# Tuning a minibinder against an N-acetyltransferase

The target is an N-acetyltransferase from Anaerosacchariphilus polymeriproducens.

Target sequence: MIETERLLLHPLTGHQFWFLIRKTDRVVVGSADFKDIPNAAQEVEIGYGLGKKFEHNGYMTEVVQAMCDWAIEQENVLHIIAETETDGFASQRILQRCGFVEEKCGDTIWWRK

Starting binder: MSRAERLAREVEESLRAAGMDVRLTDVDDDDPNVVRVRFETDDGSTGVVDLNLNPDEDDEDAIDRVAVSQDGESVEYQEV

Predicted structure:
């Protein structure tokens, strides 16, 4: 279980998915995951989503930072990667705030931390 | 027990462990690529968890993504 200032990131038992639960009222505001086990370059791909009602509150930056801090302490994880659409500007800004650097740009943009 | 029932129990257990007083009200697996779990809480909230399964994986329980809604608000899953 991962805890942030406002959220509990509670795992779905047996999987690499987390429910994002707001502490004040125990409402599920979203979900997050790592897409697979670490690859040969010791990277894990992060994924996440928020309900539309909960956007623009800084929750996603809070979640991404906490999941990255947790992931880098796991065995065989050296880097976190993410994929965004080229017009996905909100996600791109969140990743930049969390220390990700653009690594590849094609049909989508790949990020690495 | 079926795949749908196993996954639904995992959802219920996880939400309860997070301190939510939930109970399952329905499990729907009509779509072979989705397990939909409906729940409610003692305070009158209702919710849905959609477990989207990965059809290309050997493991039938492999989850591609999870979408959650509560009180009629959908979580829009963003690929990041």
């Amino acid at each position: 279980m991962i805890e942030t200032e406002r959220l509990l990131l509670h795992p779905l038992t047996g999987h690499q998915f987390w429910f994002l639960i707001r502490k004040t009222d125990r409402v599920v505001v979203g979900s997050a995951d790592f897409k697979d086990i670490p690859n040969a370059a010791q990277e894990v791909e992060i994924g996440y989503g928020l309900g539309k009602k909960f956007e623009h509150n800084g929750y996603m930056t809070e979640v991404v930072q906490a999941m990255c801090d947790w992931a880098i302490e796991q065995e065989n994880v050296l880097h976190i990667i993410a994929e965004t659409e080229t017009d996905g500007f909100a996600s791109q800004r969140i990743l930049q705030r969390c220390g990700f650097v653009e690594e590849k740009c094609g049909d989508t943009i790949w990020w690495r931390k | 027990m079926s795949r749908a029932e196993r996954l639904a129990r995992e959802v219920e257990e996880s939400l309860r462990a997070a301190g939510m007083d939930v109970r399952l009200t329905d499990v729907d697996d009509d779509d072979p690529n989705v397990v939909r779990v409906r729940f409610e809480t003692d305070d009158g909230s209702t919710g849905v968890v959609d477990l989207n399964l990965n059809p290309d994986e050997d493991d039938e329980d492999a989850i591609d993504r999870v979408a959650v809604s509560q009180d009629g608000e959908s979580v829009e899953y963003q690929e990041v």

All structures and binding effects described here are predicted by computation rather than measured in a laboratory.

## The binder's loops and strands

Due to M20L, the predicted interaction is essentially undisturbed. This loop methionine rests against target V28, whereas leucine leans on target I21 and R26. One hydrophobic contact seems to substitute for another, and the starting binder remains the working design.

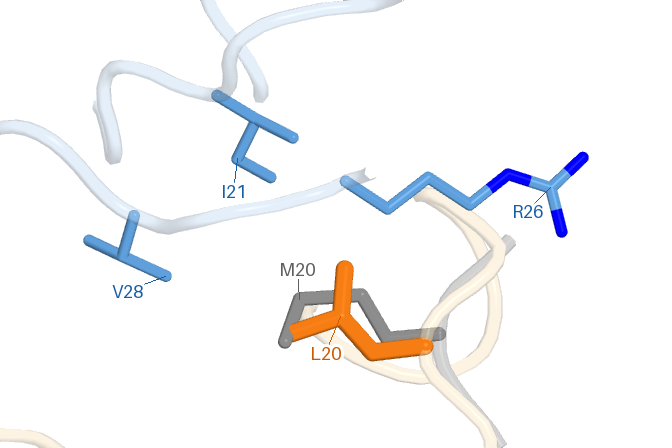
M20L beside target I21, R26 and V28, with the old side chain gray, the new one orange and target residues blue. In every panel, a dashed line is a polar contact in that particular model; the text counts only contacts that most of the models share.

In the R65M mutant, modelled binding is preserved. The arginine, on the fourth strand, only grazes target F17, and methionine finds no lasting partner. There is apparently little to lose here, and the mutation is not kept.

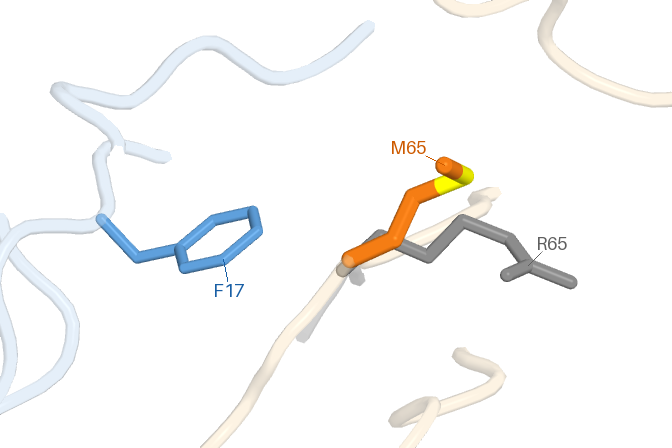
R65M with target F17.

With E79Q in place, the target is predicted to be engaged about as well as by the working design. On the fifth strand, glutamine removes a negative charge near target E83 and hydrogen-bonds to target K35. Both look helpful, but binder V75 loses contact with target G30, and E79 stays.

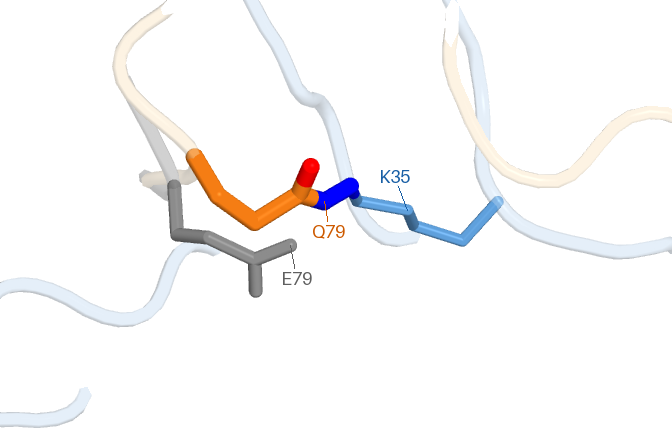
E79Q with target K35.

With I63L installed, the design is expected to be a superior binder. Both isomers lie against target H15 and F17, while binder Q78 and V80 lose backbone hydrogen bonds to target Y48 and E83. These contacts do not explain the gain, though leucine's different branching may fit the two rings better. This mutant becomes the working design.

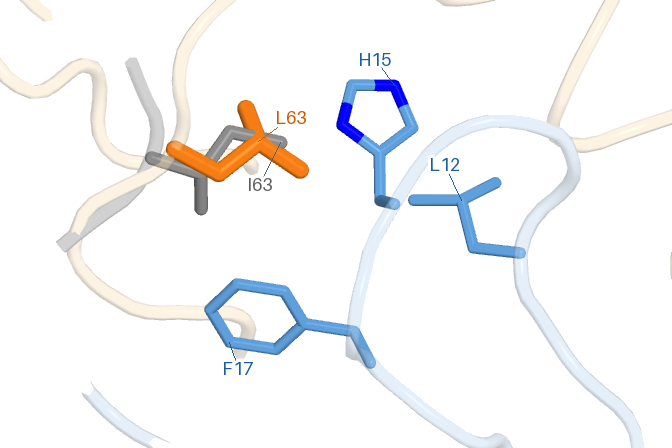
I63L with target L12, H15 and F17.

The E76I mutation decreases the binder's predicted affinity. The fifth-strand glutamate skims target L50, G51 and K52, and isoleucine merely brushes target S31. Elsewhere, binder V11 and V75 gain contacts, but binder Q70 loses its hydrogen bond to the target V28 backbone. A hydrophobic side chain that finds no surface to cover probably offers little, and E76 stays.

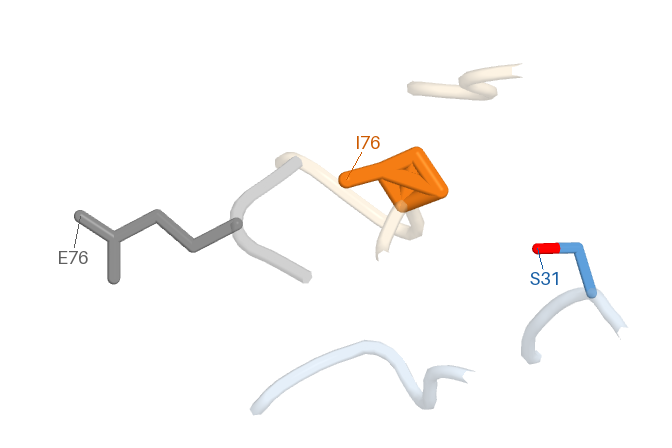
E76I near target S31, with the old binder laid onto the new pose.

Due to Q78D, the modelled interaction hardly changes. In the working design, Q78 only lightly touches target Y48, G49, L50 and S91. The shorter aspartate makes no persistent contact, while neighboring binder Y77 settles against target Y48. The mutation is not adopted.

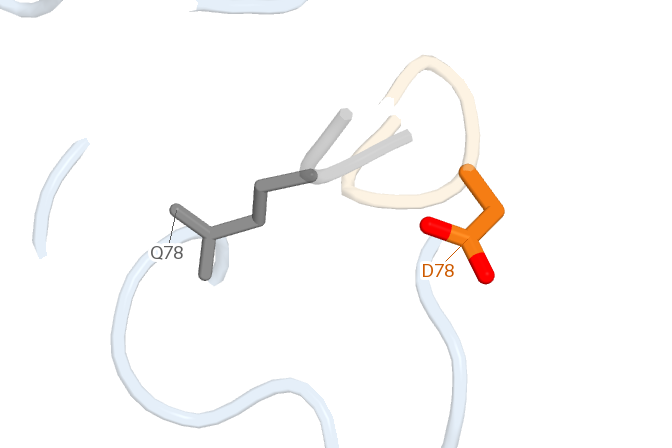
Q78D, with the old binder laid onto the new pose and no target residue close enough to draw.

In the D64P mutant, predicted binding is greatly weakened, and no reliable bound arrangement emerges. The aspartate has only a glancing contact with target F17, so its loss is an unlikely cause. Proline lacks an amide hydrogen and restricts the backbone, which may distort the fourth strand right beside binder L63. D64 is retained.

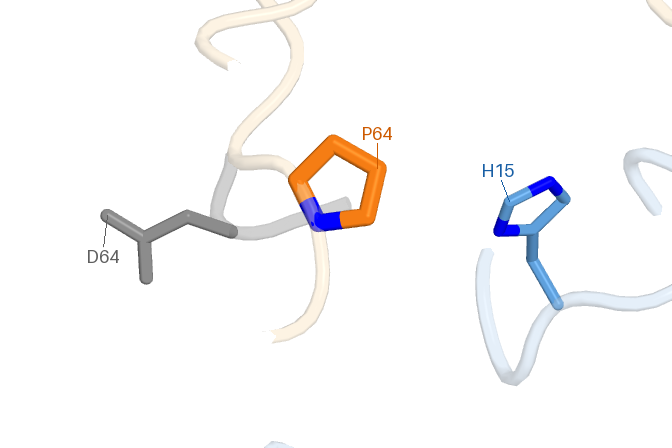
D64P with target H15.

## The first helix and the fifth strand

With A18L in place, the target is predicted to be engaged far worse than by the working design. The helix alanine sits against target H10, but with leucine the complex cannot be modelled with confidence. The likely reason is that this close approach leaves room for little more than a methyl group. A18 stays.

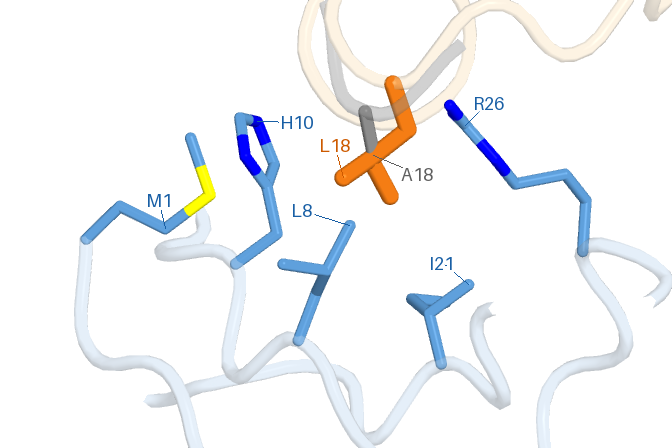
A18L among target M1, L8, H10, I21 and R26.

With E79W installed, the design is expected to be a roughly equivalent binder. The glutamate now just grazes target Y48 and S91, whereas tryptophan lays its rings against target Y48 and G49. The added contact brings no clear benefit, so the mutation is set aside.

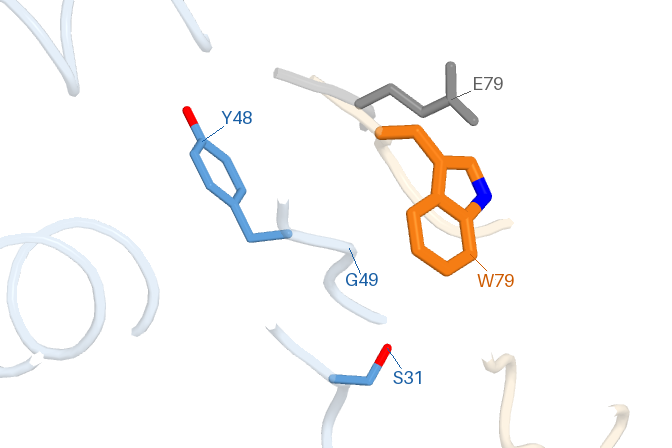
E79W with target S31, Y48 and G49.

The L15K mutation sharply decreases predicted affinity. The helix leucine presses against target F19, and the lysine mutant has no dependable placement on the target. Putting a charge on this hydrophobic patch probably costs hydration while sacrificing leucine's fit. L15 is kept.

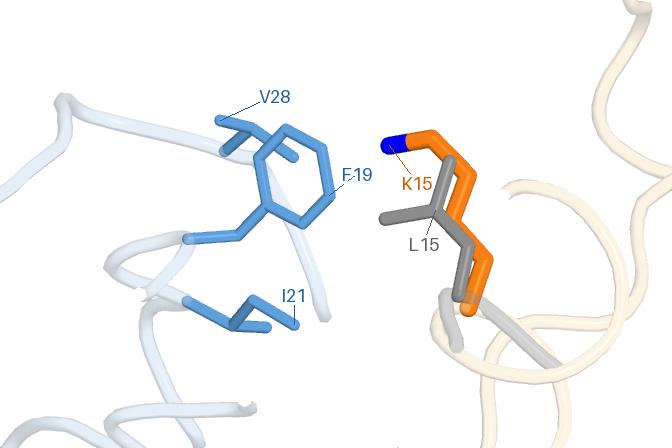
L15K with target F19, I21 and V28.

Due to E79L, the computed interaction is undermined. Leucine exchanges glutamate's faint contacts for one with target E83. Farther away, binder V11 gains target L12, but binder L63 leaves target F17, and binder S14 and V66 lose hydrogen bonds to target T13 and S31. Since glutamine and tryptophan are tolerated, these distant losses are a likelier cause than the missing charge. E79 stays.

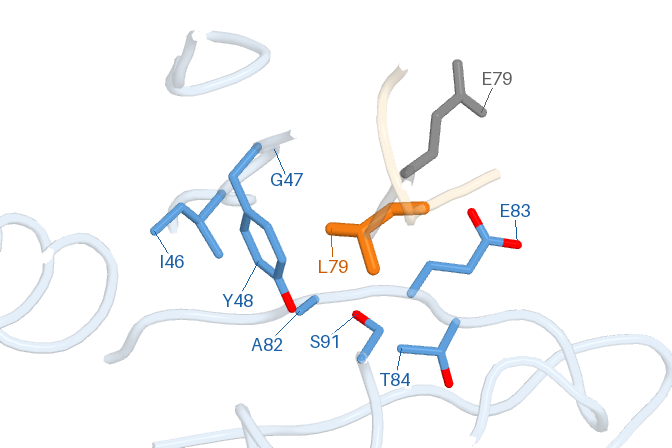
E79L with target Y48, E83, S91 and their neighbors.

In the E76F mutant, the modelled interaction is greatly strengthened. Where glutamate skimmed target L50 to K52, phenylalanine lies across target V28, V29, G30 and S31. Glycine leaves a strand's backbone exposed, which plausibly suits a flat ring better than the branched isoleucine tried earlier.

The whole binder also shifts. Its A17 meets target H10, its A18 reaches target I21, and its S14 hydrogen-bonds to H10 through the side chain instead of the backbone. In exchange, binder E10 releases target H15, and S14 leaves target L12. The working design now carries I63L+E76F.

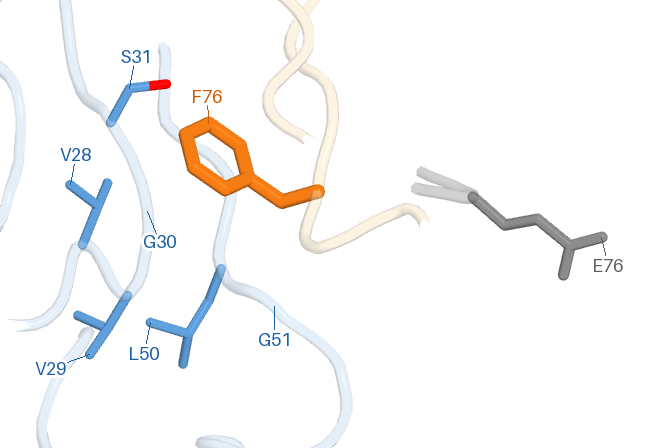
E76F with target V28 to S31, L50 and G51, with the old binder laid onto the new pose.

## Around target H15 and F19

With D61Y in place, the target is predicted to be engaged less well than by the working design. The backbone of this loop aspartate hydrogen-bonds to target H15, which tyrosine only brushes. Binder S14 and A17 also lose contacts with target H10, although binder A18 gains a backbone bond to target R26. Aspartate may help shape the loop, and it is retained.

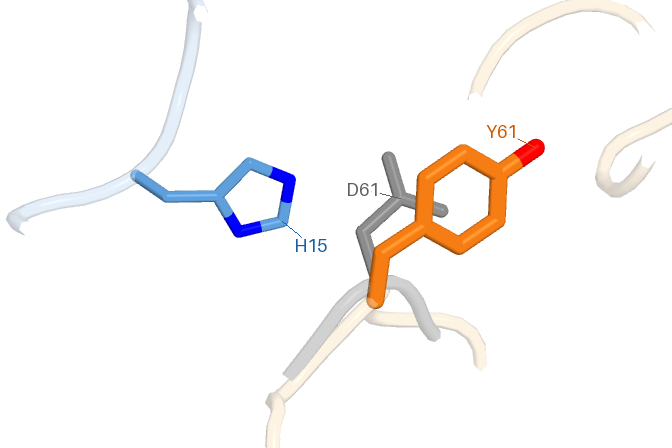
D61Y with target H15.

With L15Y installed, the design is expected to be a much inferior binder. Tyrosine contacts target V28 instead of F19, and binder V11, A18 and M20 lose their contacts with target F19, H10 and V28, respectively. Together with the lysine result, this suggests that the site needs a nonpolar side chain of about leucine's size. L15 stays.

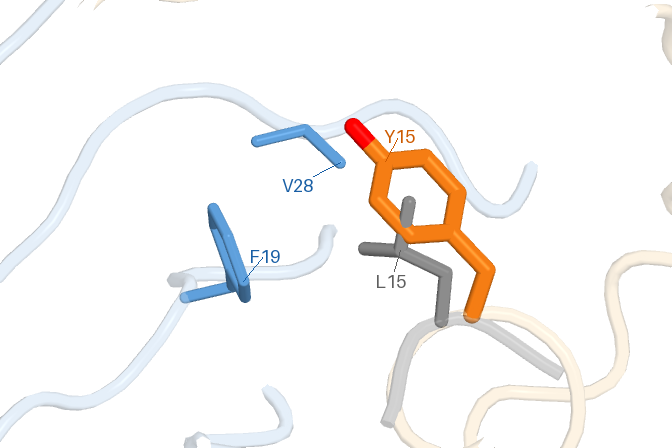
L15Y with target F19 and V28.

The V11L mutation decreases the binder's computed affinity. Leucine touches the same target residues as valine, L12 and F19, but its extra length seems to nudge the helix. Binder S14 moves toward target L12 and T13, giving up F19 and its side-chain bond to H10, and binder A17 also leaves H10. V11 is kept.

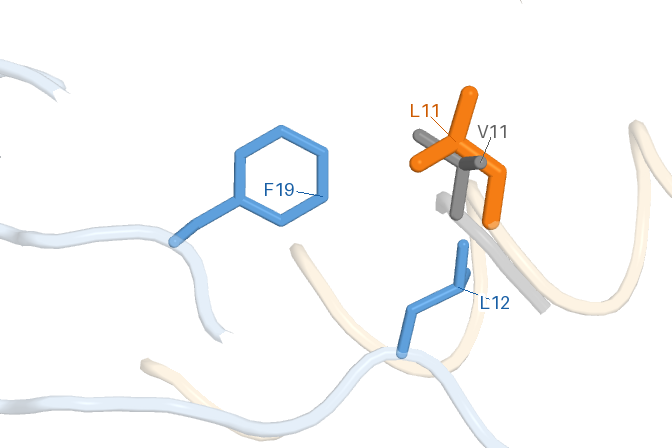
V11L with target L12 and F19.

## Around target G30 and G51

Due to F76L, the predicted interaction is undermined. Leucine covers target G30 and S31 but misses V28 and V29. Binder Q78 also loses its hold on target S31 and A32, bonding to the target G49 backbone instead. As with isoleucine, an aliphatic side chain seems a poor substitute for a broad ring, and F76 remains.

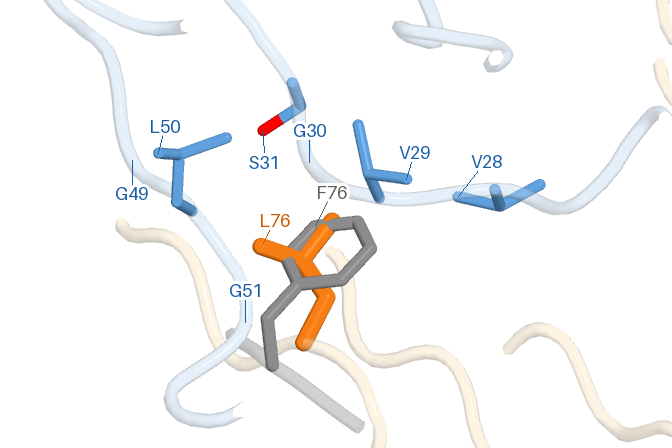
F76L with target V28 to S31 and G49 to G51.

In the V75W mutant, modelled binding is greatly weakened. Valine makes only light contact with target V28, G51, K52 and F54, while tryptophan presses on G51. Its bulk appears to dislodge the binder: S14 loses its side-chain bond to target H10, A18 leaves target I21, and D61 releases target H15. Some older helix contacts return without making up the difference, and V75 stays.

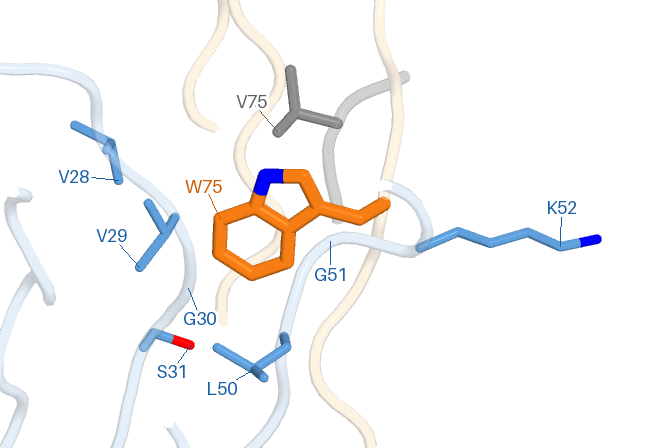
V75W with target V28 to S31 and L50 to K52.

## What this target wants

The best design overall is I63L+E76F. It is predicted to bind far better than the starting binder, and its interface is modelled with confidence.

Final binder: MSRAERLAREVEESLRAAGMDVRLTDVDDDDPNVVRVRFETDDGSTGVVDLNLNPDEDDEDALDRVAVSQDGESVFYQEV

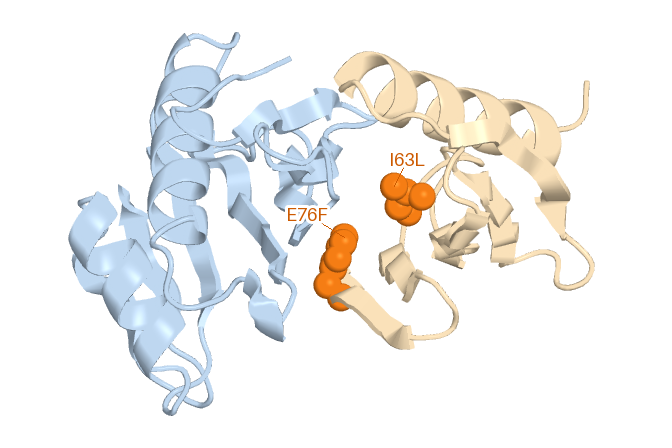
The whole final complex, with the target pale blue, the binder pale orange and the side chains changed by I63L+E76F as orange spheres.

The predictions favor a close hydrophobic fit around two target phenylalanines. Binder V11, L15 and V49 gather on target F19, with valine preferred over leucine at 11 and leucine over lysine or tyrosine at 15. Binder L63, V66 and V80 cover target F17, with leucine preferred over isoleucine at 63. On the target strand from V28 to S31, the favored partner is a flat aromatic ring at binder position 76.

Small and polar residues complete the modelled interface. Binder S14, A17 and A18 approach target H10 closely, and the backbone of binder D61 bonds to target H15. Binder Q78 hydrogen-bonds to target S31, A32, D33 and G47, so its earlier tolerance of aspartate may not carry over to this pose.

Binder positions 20, 65 and 79 accept some changes without predicted gain, though these were tried only before the pose shifted. The predictions argue against extra bulk at binder positions 11, 18, 61 and 75, proline at 64, leucine at 79, and isoleucine or leucine at 76.